# Editing a two-helix minibinder against a YbjN domain protein

The starting design was a 66-residue minibinder whose two helices, joined by a loop, lay across the β-strands of a YbjN domain-containing protein from Chloroflexota.

Target sequence: MIQTYFNQLEAAFAQFTAVSFVLESAIHLEPRPGNQGYVYGTVVFTDQSRFFFREYLDVAAGKIEKLMYTYHYQDAANQLLFRYDNAQHKPALLFLEHKHIGDTDIIQADAPVLSEVLLEIAQMREWV

Starting binder sequence: NEIAEILEEIYREIRQEVFDEMDDAEEEMRRSGSGSEEEFLELVDEMFDFLDELREIVREIIRALQ

Backbone model:
Amino acid sequence: MIQTYFNQLEAAFAQFTAVSFVLESAIHLEPRPGNQGYVYGTVVFTDQSRFFFREYLDVAAGKIEKLMYTYHYQDAANQLLFRYDNAQHKPALLFLEHKHIGDTDIIQADAPVLSEVLLEIAQMREWV
Amino acid sequence: NEIAEILEEIYREIRQEVFDEMDDAEEEMRRSGSGSEEEFLELVDEMFDFLDELREIVREIIRALQ
């Protein structure tokens, strides 16, 4: 179950990063005890912007759950462009799953899929 | 079993606090431009090892209550 998800995620990552506007990419998948997993990766784009993601995974009742995730995109000057995560901030948000837009705006956003975030970046930068 | 449910909830609350701290640490490392990803990954491994141990302790206590 977890290995099937790892294989699917790795294939999607490879597909979406095999493009001319990606300079570097890396993905790492680590099984953890108790049918858990940790995945993290990086992408460097031609404009020197960078994307980082992490997922902490549990398998319960035959389903993959993303217990913790981050999908973080920043520019060449390390300024945040957007970040999806489900961390509990202080003061607590009305919603667990959310998206930061720049440094100050936070909106509700369901947990994205990795391929959707990579596509969002490409569209934002008008690479596609 | 109420005690078992309370112990599971305490575990999940501690887990969430660990996740929140790692979220803060990652964001600071990424945005500083000078943070060490290797040092961050070591912190993550240590925190996940801590959570694994805590989970086993909770399960052992619950088993002893049976």

All structures and outcomes described here were computed, with each model scored at its interface, and none was measured.

On the binder's first helix, Phe19 rested against the target's Tyr56, Leu67 and Met68, while Glu26 formed salt bridges with the target's Arg54 and Arg83. On the second helix, Phe48 met the target's Tyr38 and Tyr56, and Asp49 and Asp52 paired with the target's Arg32. Each candidate was made from, and compared with, the best design so far, called the reference.

## The first helix and the central strands

The first candidate changed Arg15 to Lys and Arg30 to Tyr, and predicted binding was greatly reduced. In the reference, Arg15 lay against the target's Leu67. Arg30 lay against the target's Phe52 and His72, with a backbone hydrogen bond to its Gln74. The candidate had no reliable placement on the target, so its contacts could not explain the loss.

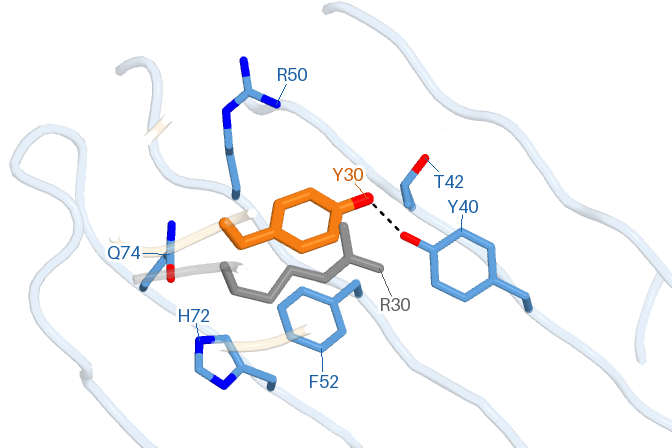
Arg30 to Tyr near the target's Phe52, His72 and Gln74, with the old side chain in gray, the new one in orange and target residues in blue. Each close-up shows one of several predicted models, with close polar atoms joined by dashes; the description keeps to bonds found in a majority of the models.

With Arg15 to Ala and Glu26 to Met, predicted affinity fell sharply. Again the model settled on no convincing arrangement. Alanine removed most of the side chain that had reached the target's Leu67. Methionine, being uncharged, could not replace the salt bridges of Glu26 and was a poor substitute in its hydrogen bond to the target's Thr70. Either loss could have mattered.

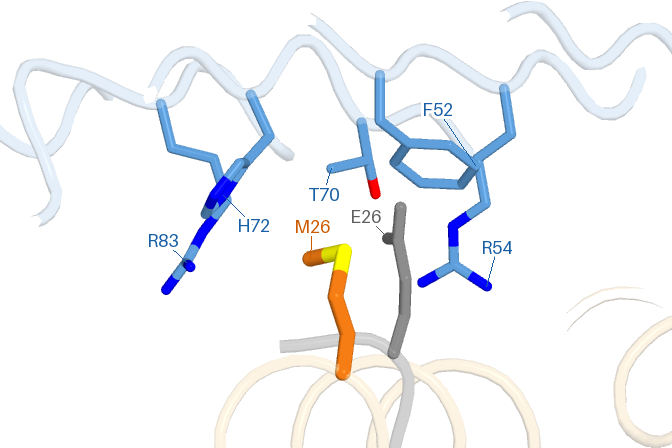
Glu26 to Met beside the target's Arg54, Thr70 and Arg83.

Arg30 to Pro together with Arg55 to His was predicted to be very harmful, and this complex too was uncertain. Arg55, on the second helix, had only grazed the target's Pro33, Gly34 and Gln36. Proline lacks the backbone NH that a helix uses for hydrogen bonding, so it may have disturbed the first helix near the target's Phe52 and His72.

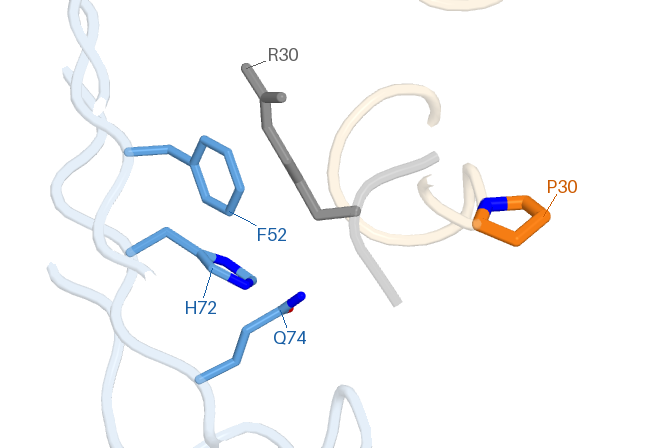
Arg30 to Pro, laid onto the reference's pose, with the target's Phe52, His72 and Gln74.

The candidate carrying Phe19 to Ile and Asp23 to Tyr was inferior by the score. Ile19 kept the target's Leu67 but no longer reached its Tyr56 or Met68. Asp23 had formed a salt bridge with the target's Arg83, whereas Tyr23 lay against the target's Met68, Asn86 and Ala87 and hydrogen-bonded to Asn86 and the backbone of Tyr69. The binder shifted, and Glu26 lost its hydrogen bond to the target's Thr70. The new contacts apparently did not make up for the old ones.

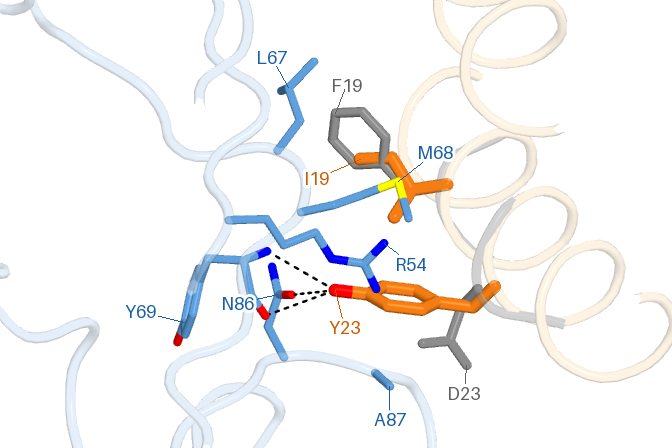
Asp23 to Tyr and Phe19 to Ile, with the old binder laid onto the new pose, near the target's Leu67, Met68, Tyr69, Asn86 and Ala87.

Predicted binding dropped steeply with Glu26 to Leu and Asp52 to Ser. Leu26 touched the target's Phe52 and His72 instead of pairing with its arginines. Ser52 still touched the target's Arg32 and made a backbone hydrogen bond to its Gln36, but the salt bridge was gone, and the binder moved. Removing an acid from each helix probably weakened its hold on this arginine-rich surface.

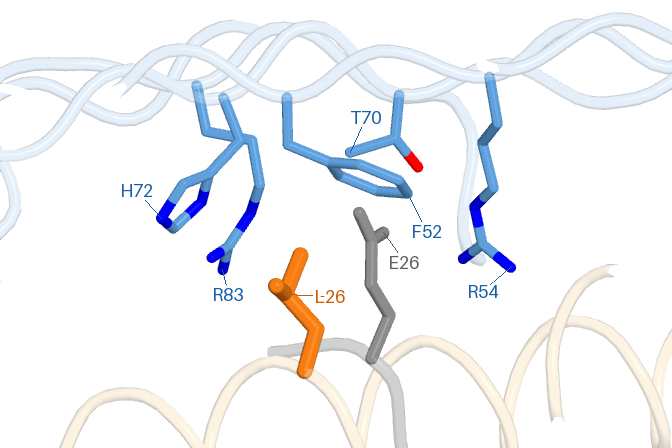
Glu26 to Leu among the target's Phe52, Arg54, Thr70, His72 and Arg83.

Next came Arg30 to Phe with Asp49 to Asn, which reduced predicted binding. Phe30 rested on the target's Phe52, His72 and Gln74, but without the backbone hydrogen bond. Asn49 made only a neutral hydrogen bond to the target's Arg32 in place of a salt bridge, and the binder's Arg31 lost its salt bridge to the target's Asp103. These polar losses may have outweighed the aromatic packing.

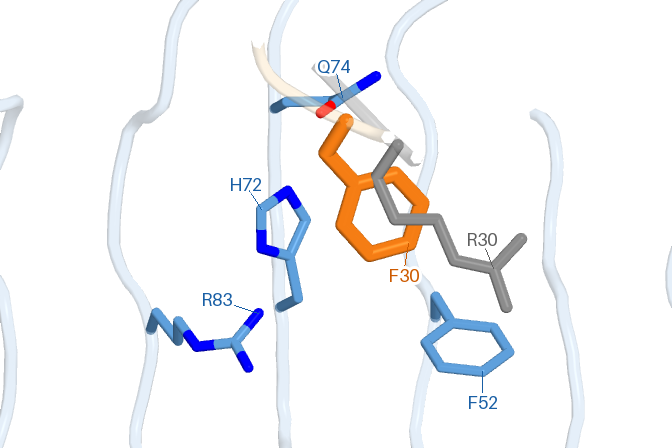
Arg30 to Phe against the target's Phe52, His72 and Gln74.

Gln16 to Asn plus Glu26 to Arg was far inferior by the score. Residue 16 was barely in contact with the target before or after. Arg26 touched only the target's Phe52, and the binder's Asp23 switched its salt bridge from the target's Arg83 to its Arg54. The charge reversal was the likelier cause, since it put a positive group where two target arginines had shared a negative one.

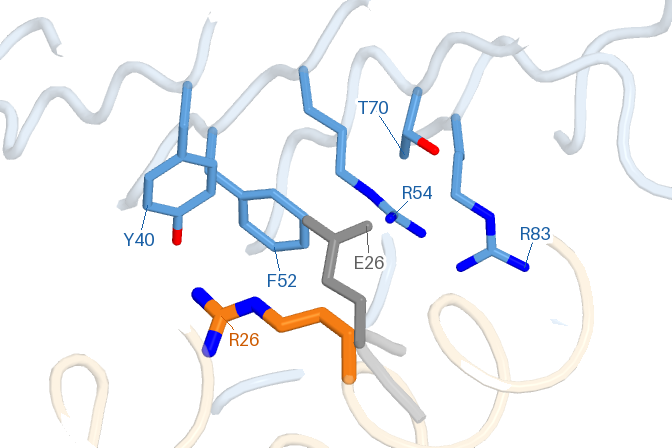
Glu26 to Arg near the target's Phe52, Arg54, Thr70 and Arg83.

## The edges near the target's Gln88 and Arg32

Predicted affinity rose when Asp20 to Asn was combined with Glu27 to Arg. Asn20 kept both the packing and the hydrogen bond to the backbone of the target's Gln88, and the binder's Gln16 now leaned on that residue too. Arg27 touched the target's Arg83 as the glutamate had, although this brought like charges together, and Arg30 lost its backbone hydrogen bond. The contacts did not readily explain the gain. Both edits were carried into the new reference.

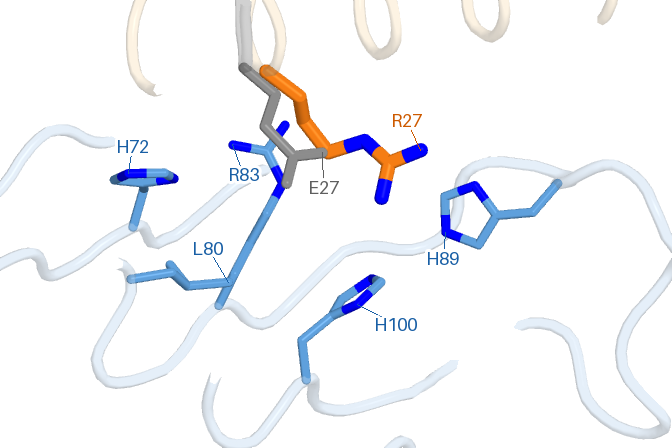
Glu27 to Arg near the target's His72, Leu80 and Arg83.

Asn20 to Ser with Asp52 to Val was predicted to be strongly harmful. Ser20 preserved the hydrogen bond to the target's Gln88 but not the packing. Val52 lost the salt bridge to the target's Arg32 and only brushed its Pro33 and Gln36, while Glu26 lost its hydrogen bond to the target's Thr70. As with serine at position 52, the missing carboxylate was a plausible cause, though neither replacement was tested alone.

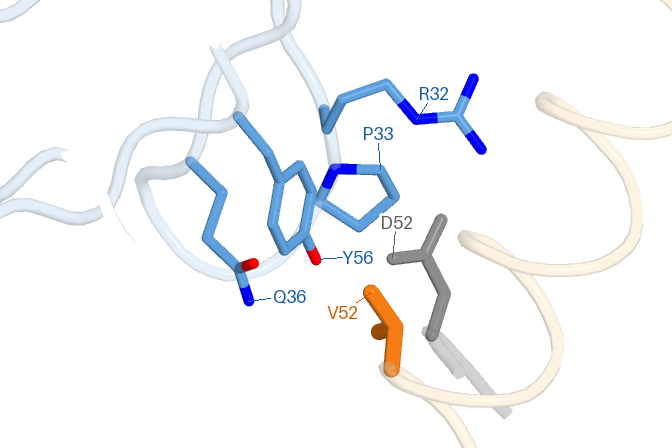
Asp52 to Val beside the target's Arg32, Pro33 and Gln36.

Pairing Arg15 to Phe with Arg27 to Asp greatly reduced predicted binding. Phe15 spread over the target's Tyr56, Leu67 and Met68, the patch used by the binder's Phe19, which lost its contact with Leu67. Asp27 removed the like-charge pairing with the target's Arg83 but hardly reached the surface. Glu26 again lost its hydrogen bond to the target's Thr70. The second ring may have competed with Phe19 more than it added to the interface.

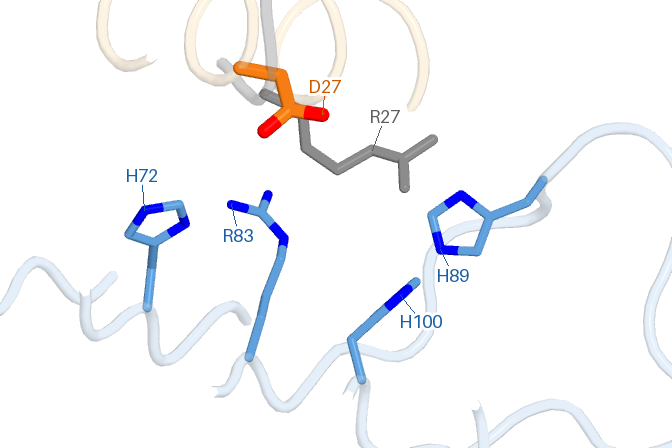
Arg27 to Asp near the target's His72 and Arg83.

## The connecting loop and the surface around the target's Phe52

Arg30 to Leu and Ser34 to Phe together improved predicted binding. Leu30 kept the packing against the target's Phe52 and His72 and restored the backbone hydrogen bond to its Gln74. Ser34, in the loop, had made no lasting contact, but Phe34 settled onto the target's Thr42, Arg50 and Phe52. The binder's Glu26 and Met29 also met the target's Phe52, although Asn20 let go of the target's Gln88. The gain probably came from a larger nonpolar cluster around that target ring, but the edits could not be credited separately. This candidate became the reference.

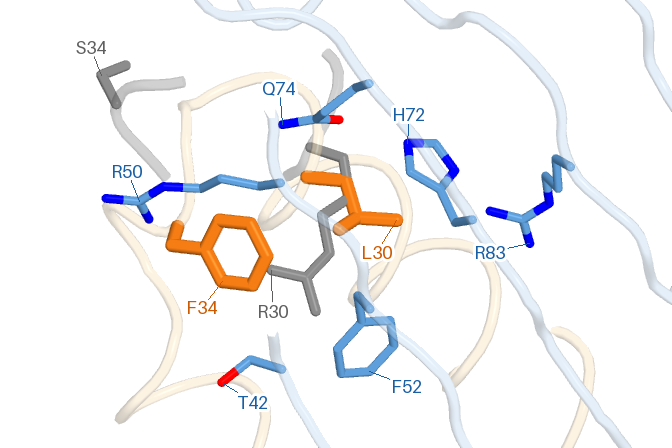
Arg30 to Leu and Ser34 to Phe around the target's Thr42, Arg50, Phe52, His72 and Gln74.

Glu26 to Ile with Leu30 to Gln made predicted affinity fall a long way. No dependable pose emerged. Isoleucine could not pair with the target's Arg54 and Arg83, and glutamine put a polar group into the new cluster, but these were only possible explanations.

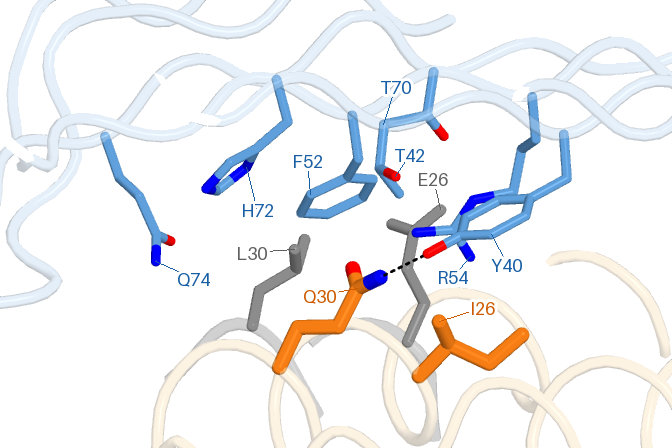
Leu30 to Gln and Glu26 to Ile near the target's Phe52, Arg54, Thr70 and His72.

The combination of Phe19 to Leu and Phe34 to Trp was predicted to be harmful. Leu19 held the target's Tyr56 and Met68 but lost its Leu67. Trp34 kept the loop's contacts and added the target's Phe51, while the binder's Phe40 came off the target's Phe52. Like isoleucine earlier, leucine covered only part of the patch beneath position 19, which suggested that the broad ring fitted it better.

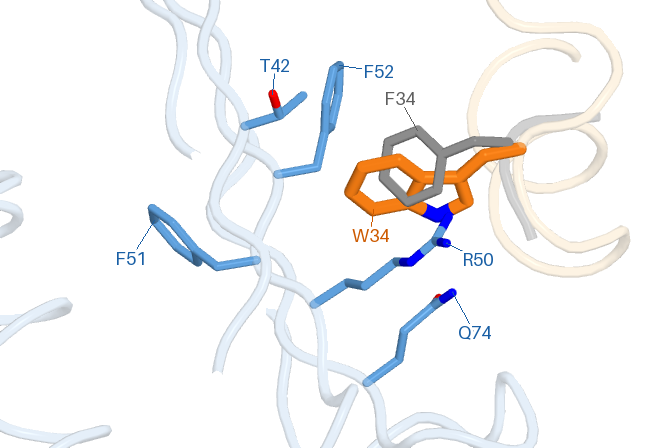
Phe34 to Trp against the target's Thr42, Arg50, Phe51 and Phe52.

Met22 to Trp and Leu30 to Thr gave a candidate that was inferior by the score. Met22 had barely reached the target, whereas Trp22 lay against its Tyr38, Arg54, Tyr56 and Met68. Thr30 kept the backbone hydrogen bond and the contact with the target's His72 but lost its Phe52, and Phe34 lost the target's Thr42. Loosening the cluster may have cost more than the tryptophan supplied.

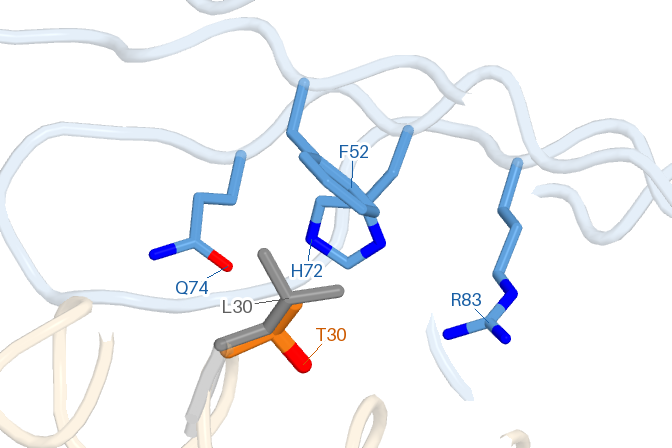
Leu30 to Thr near the target's Phe52, His72 and Gln74.

## The rim and the two helical faces

A single edit, Gln16 to Lys, reduced predicted binding. Both side chains rested on the target's Gln88, so the local contact did not explain the result. Farther away, the second helix lost the packing of Phe40 against the target's Arg54, along with salt bridges from Asp45 to the target's Arg32 and from Arg55 to the target's Asp58.

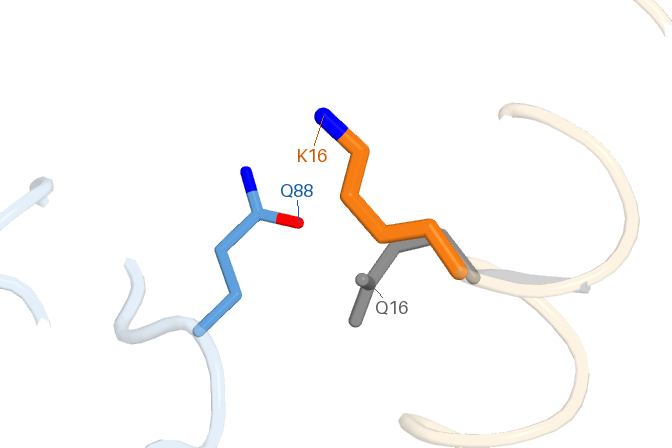
Gln16 to Lys beside the target's Gln88.

Leu41 to Asn, also made alone, was predicted to be helpful. Asn41 lay against the target's Tyr40 just as the leucine had. Elsewhere, the binder's Phe48 gained contact with the target's Arg32, and its Phe40 left the target's Phe52. The smaller, polar side chain may have let the second helix settle a little differently, though the contacts gave no clear reason. The edit was kept in the new reference.

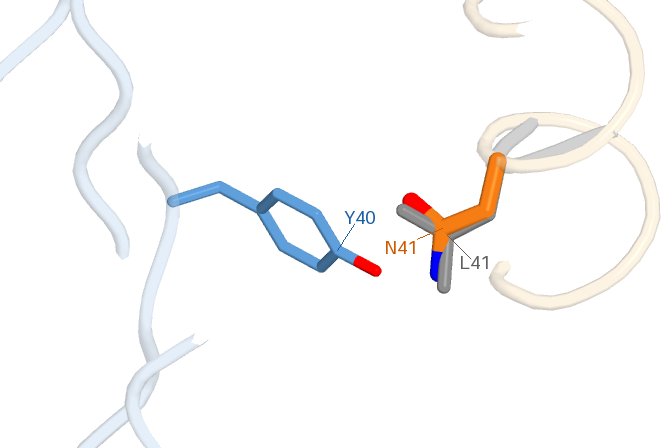
Leu41 to Asn against the target's Tyr40.

Predicted affinity fell with Phe48 to Met and Arg55 to Lys. Met48 touched the same target residues, Arg32, Tyr38 and Tyr56. Lys55 kept the salt bridge to the target's Asp58 but hydrogen-bonded to its Gln36 instead of the backbone of its Gly34. With partners so similar, the cause was uncertain, although a flat ring may fit against tyrosines and an arginine better than a flexible chain does.

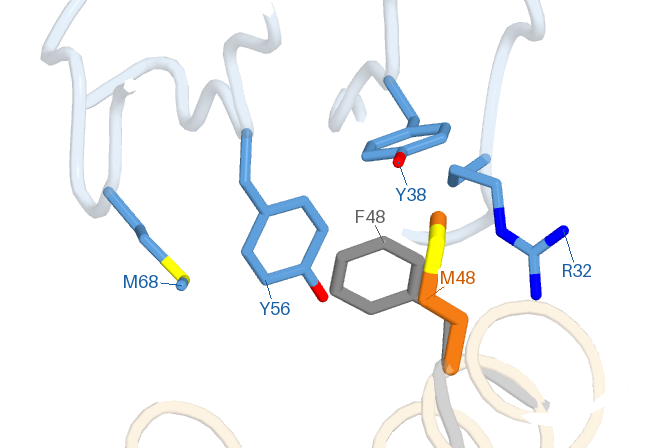
Phe48 to Met among the target's Arg32, Tyr38 and Tyr56.

Met22 to Arg with Glu26 to Gln was predicted to be severely harmful, and the binder could not be placed with confidence. Arginine introduced a charge where Met22 had by now come to rest on the target's Met68. Glutamine kept roughly the shape of Glu26 without the charge needed for its salt bridges. Both changes could have made this face less suited to the target's nearby arginines.

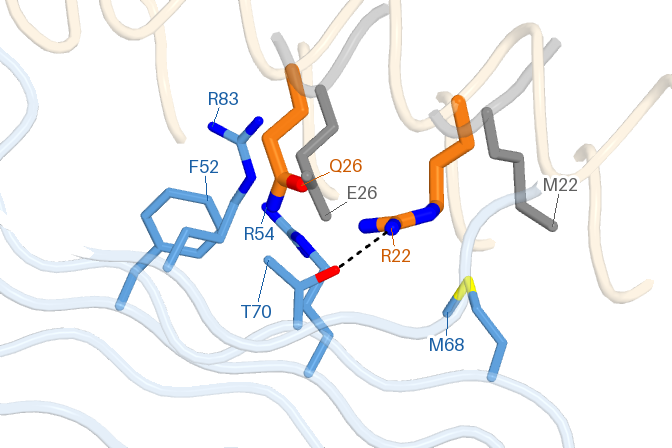
Glu26 to Gln and Met22 to Arg near the target's Arg54, Met68, Thr70 and Arg83.

## What this target wants from a binder

The best design carried Asp20 to Asn, Glu27 to Arg, Arg30 to Leu, Ser34 to Phe and Leu41 to Asn. Its predicted binding was greatly improved over the start, and its interface was modelled with confidence.

Final binder sequence: NEIAEILEEIYREIRQEVFNEMDDAEREMLRSGFGSEEEFNELVDEMFDFLDELREIVREIIRALQ

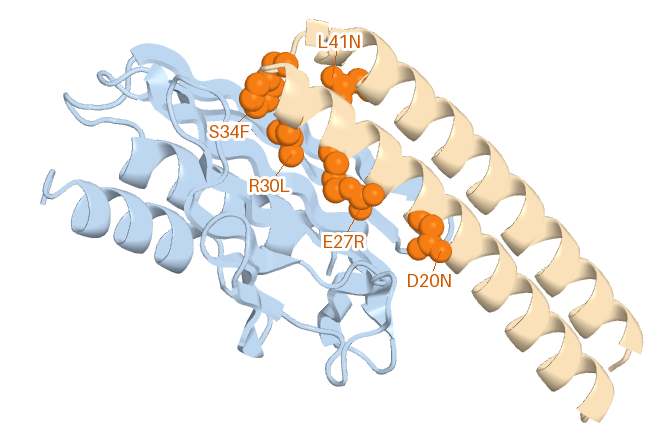
The whole final complex, with the target in pale blue, the binder in pale orange and the side chains that differ from the start as orange spheres.

The predictions favored acids facing the target's arginines: Glu26 between the target's Arg54 and Arg83, Asp23 beside its Arg83, and Asp49 and Asp52 at its Arg32. Every candidate that replaced Glu26 or Asp52 scored far lower, although each also carried a second edit.

They also favored nonpolar cover in three places. Phe19 spanned the target's Tyr56, Leu67 and Met68, and Phe48 lay against the target's Tyr38, Tyr56 and Arg32. Met29, Leu30 and Phe34 gathered around the target's Phe52. At the rim, the preferred residues were polar and neutral, with Gln16 and Asn20 at the target's Gln88 and Asn41 at its Tyr40. Only at positions 16 and 41 was the preference isolated by a single edit.

The predictions argued against neutralizing or reversing those acids, replacing Phe19 or Phe48 with nonaromatic side chains, and putting proline or a neutral polar residue at position 30. All replacements of Arg15 also scored poorly, though always with another edit. Extra bulk alone was not a sound guide, since tryptophans at positions 22 and 34 reached more of the target in candidates whose predicted affinity still fell.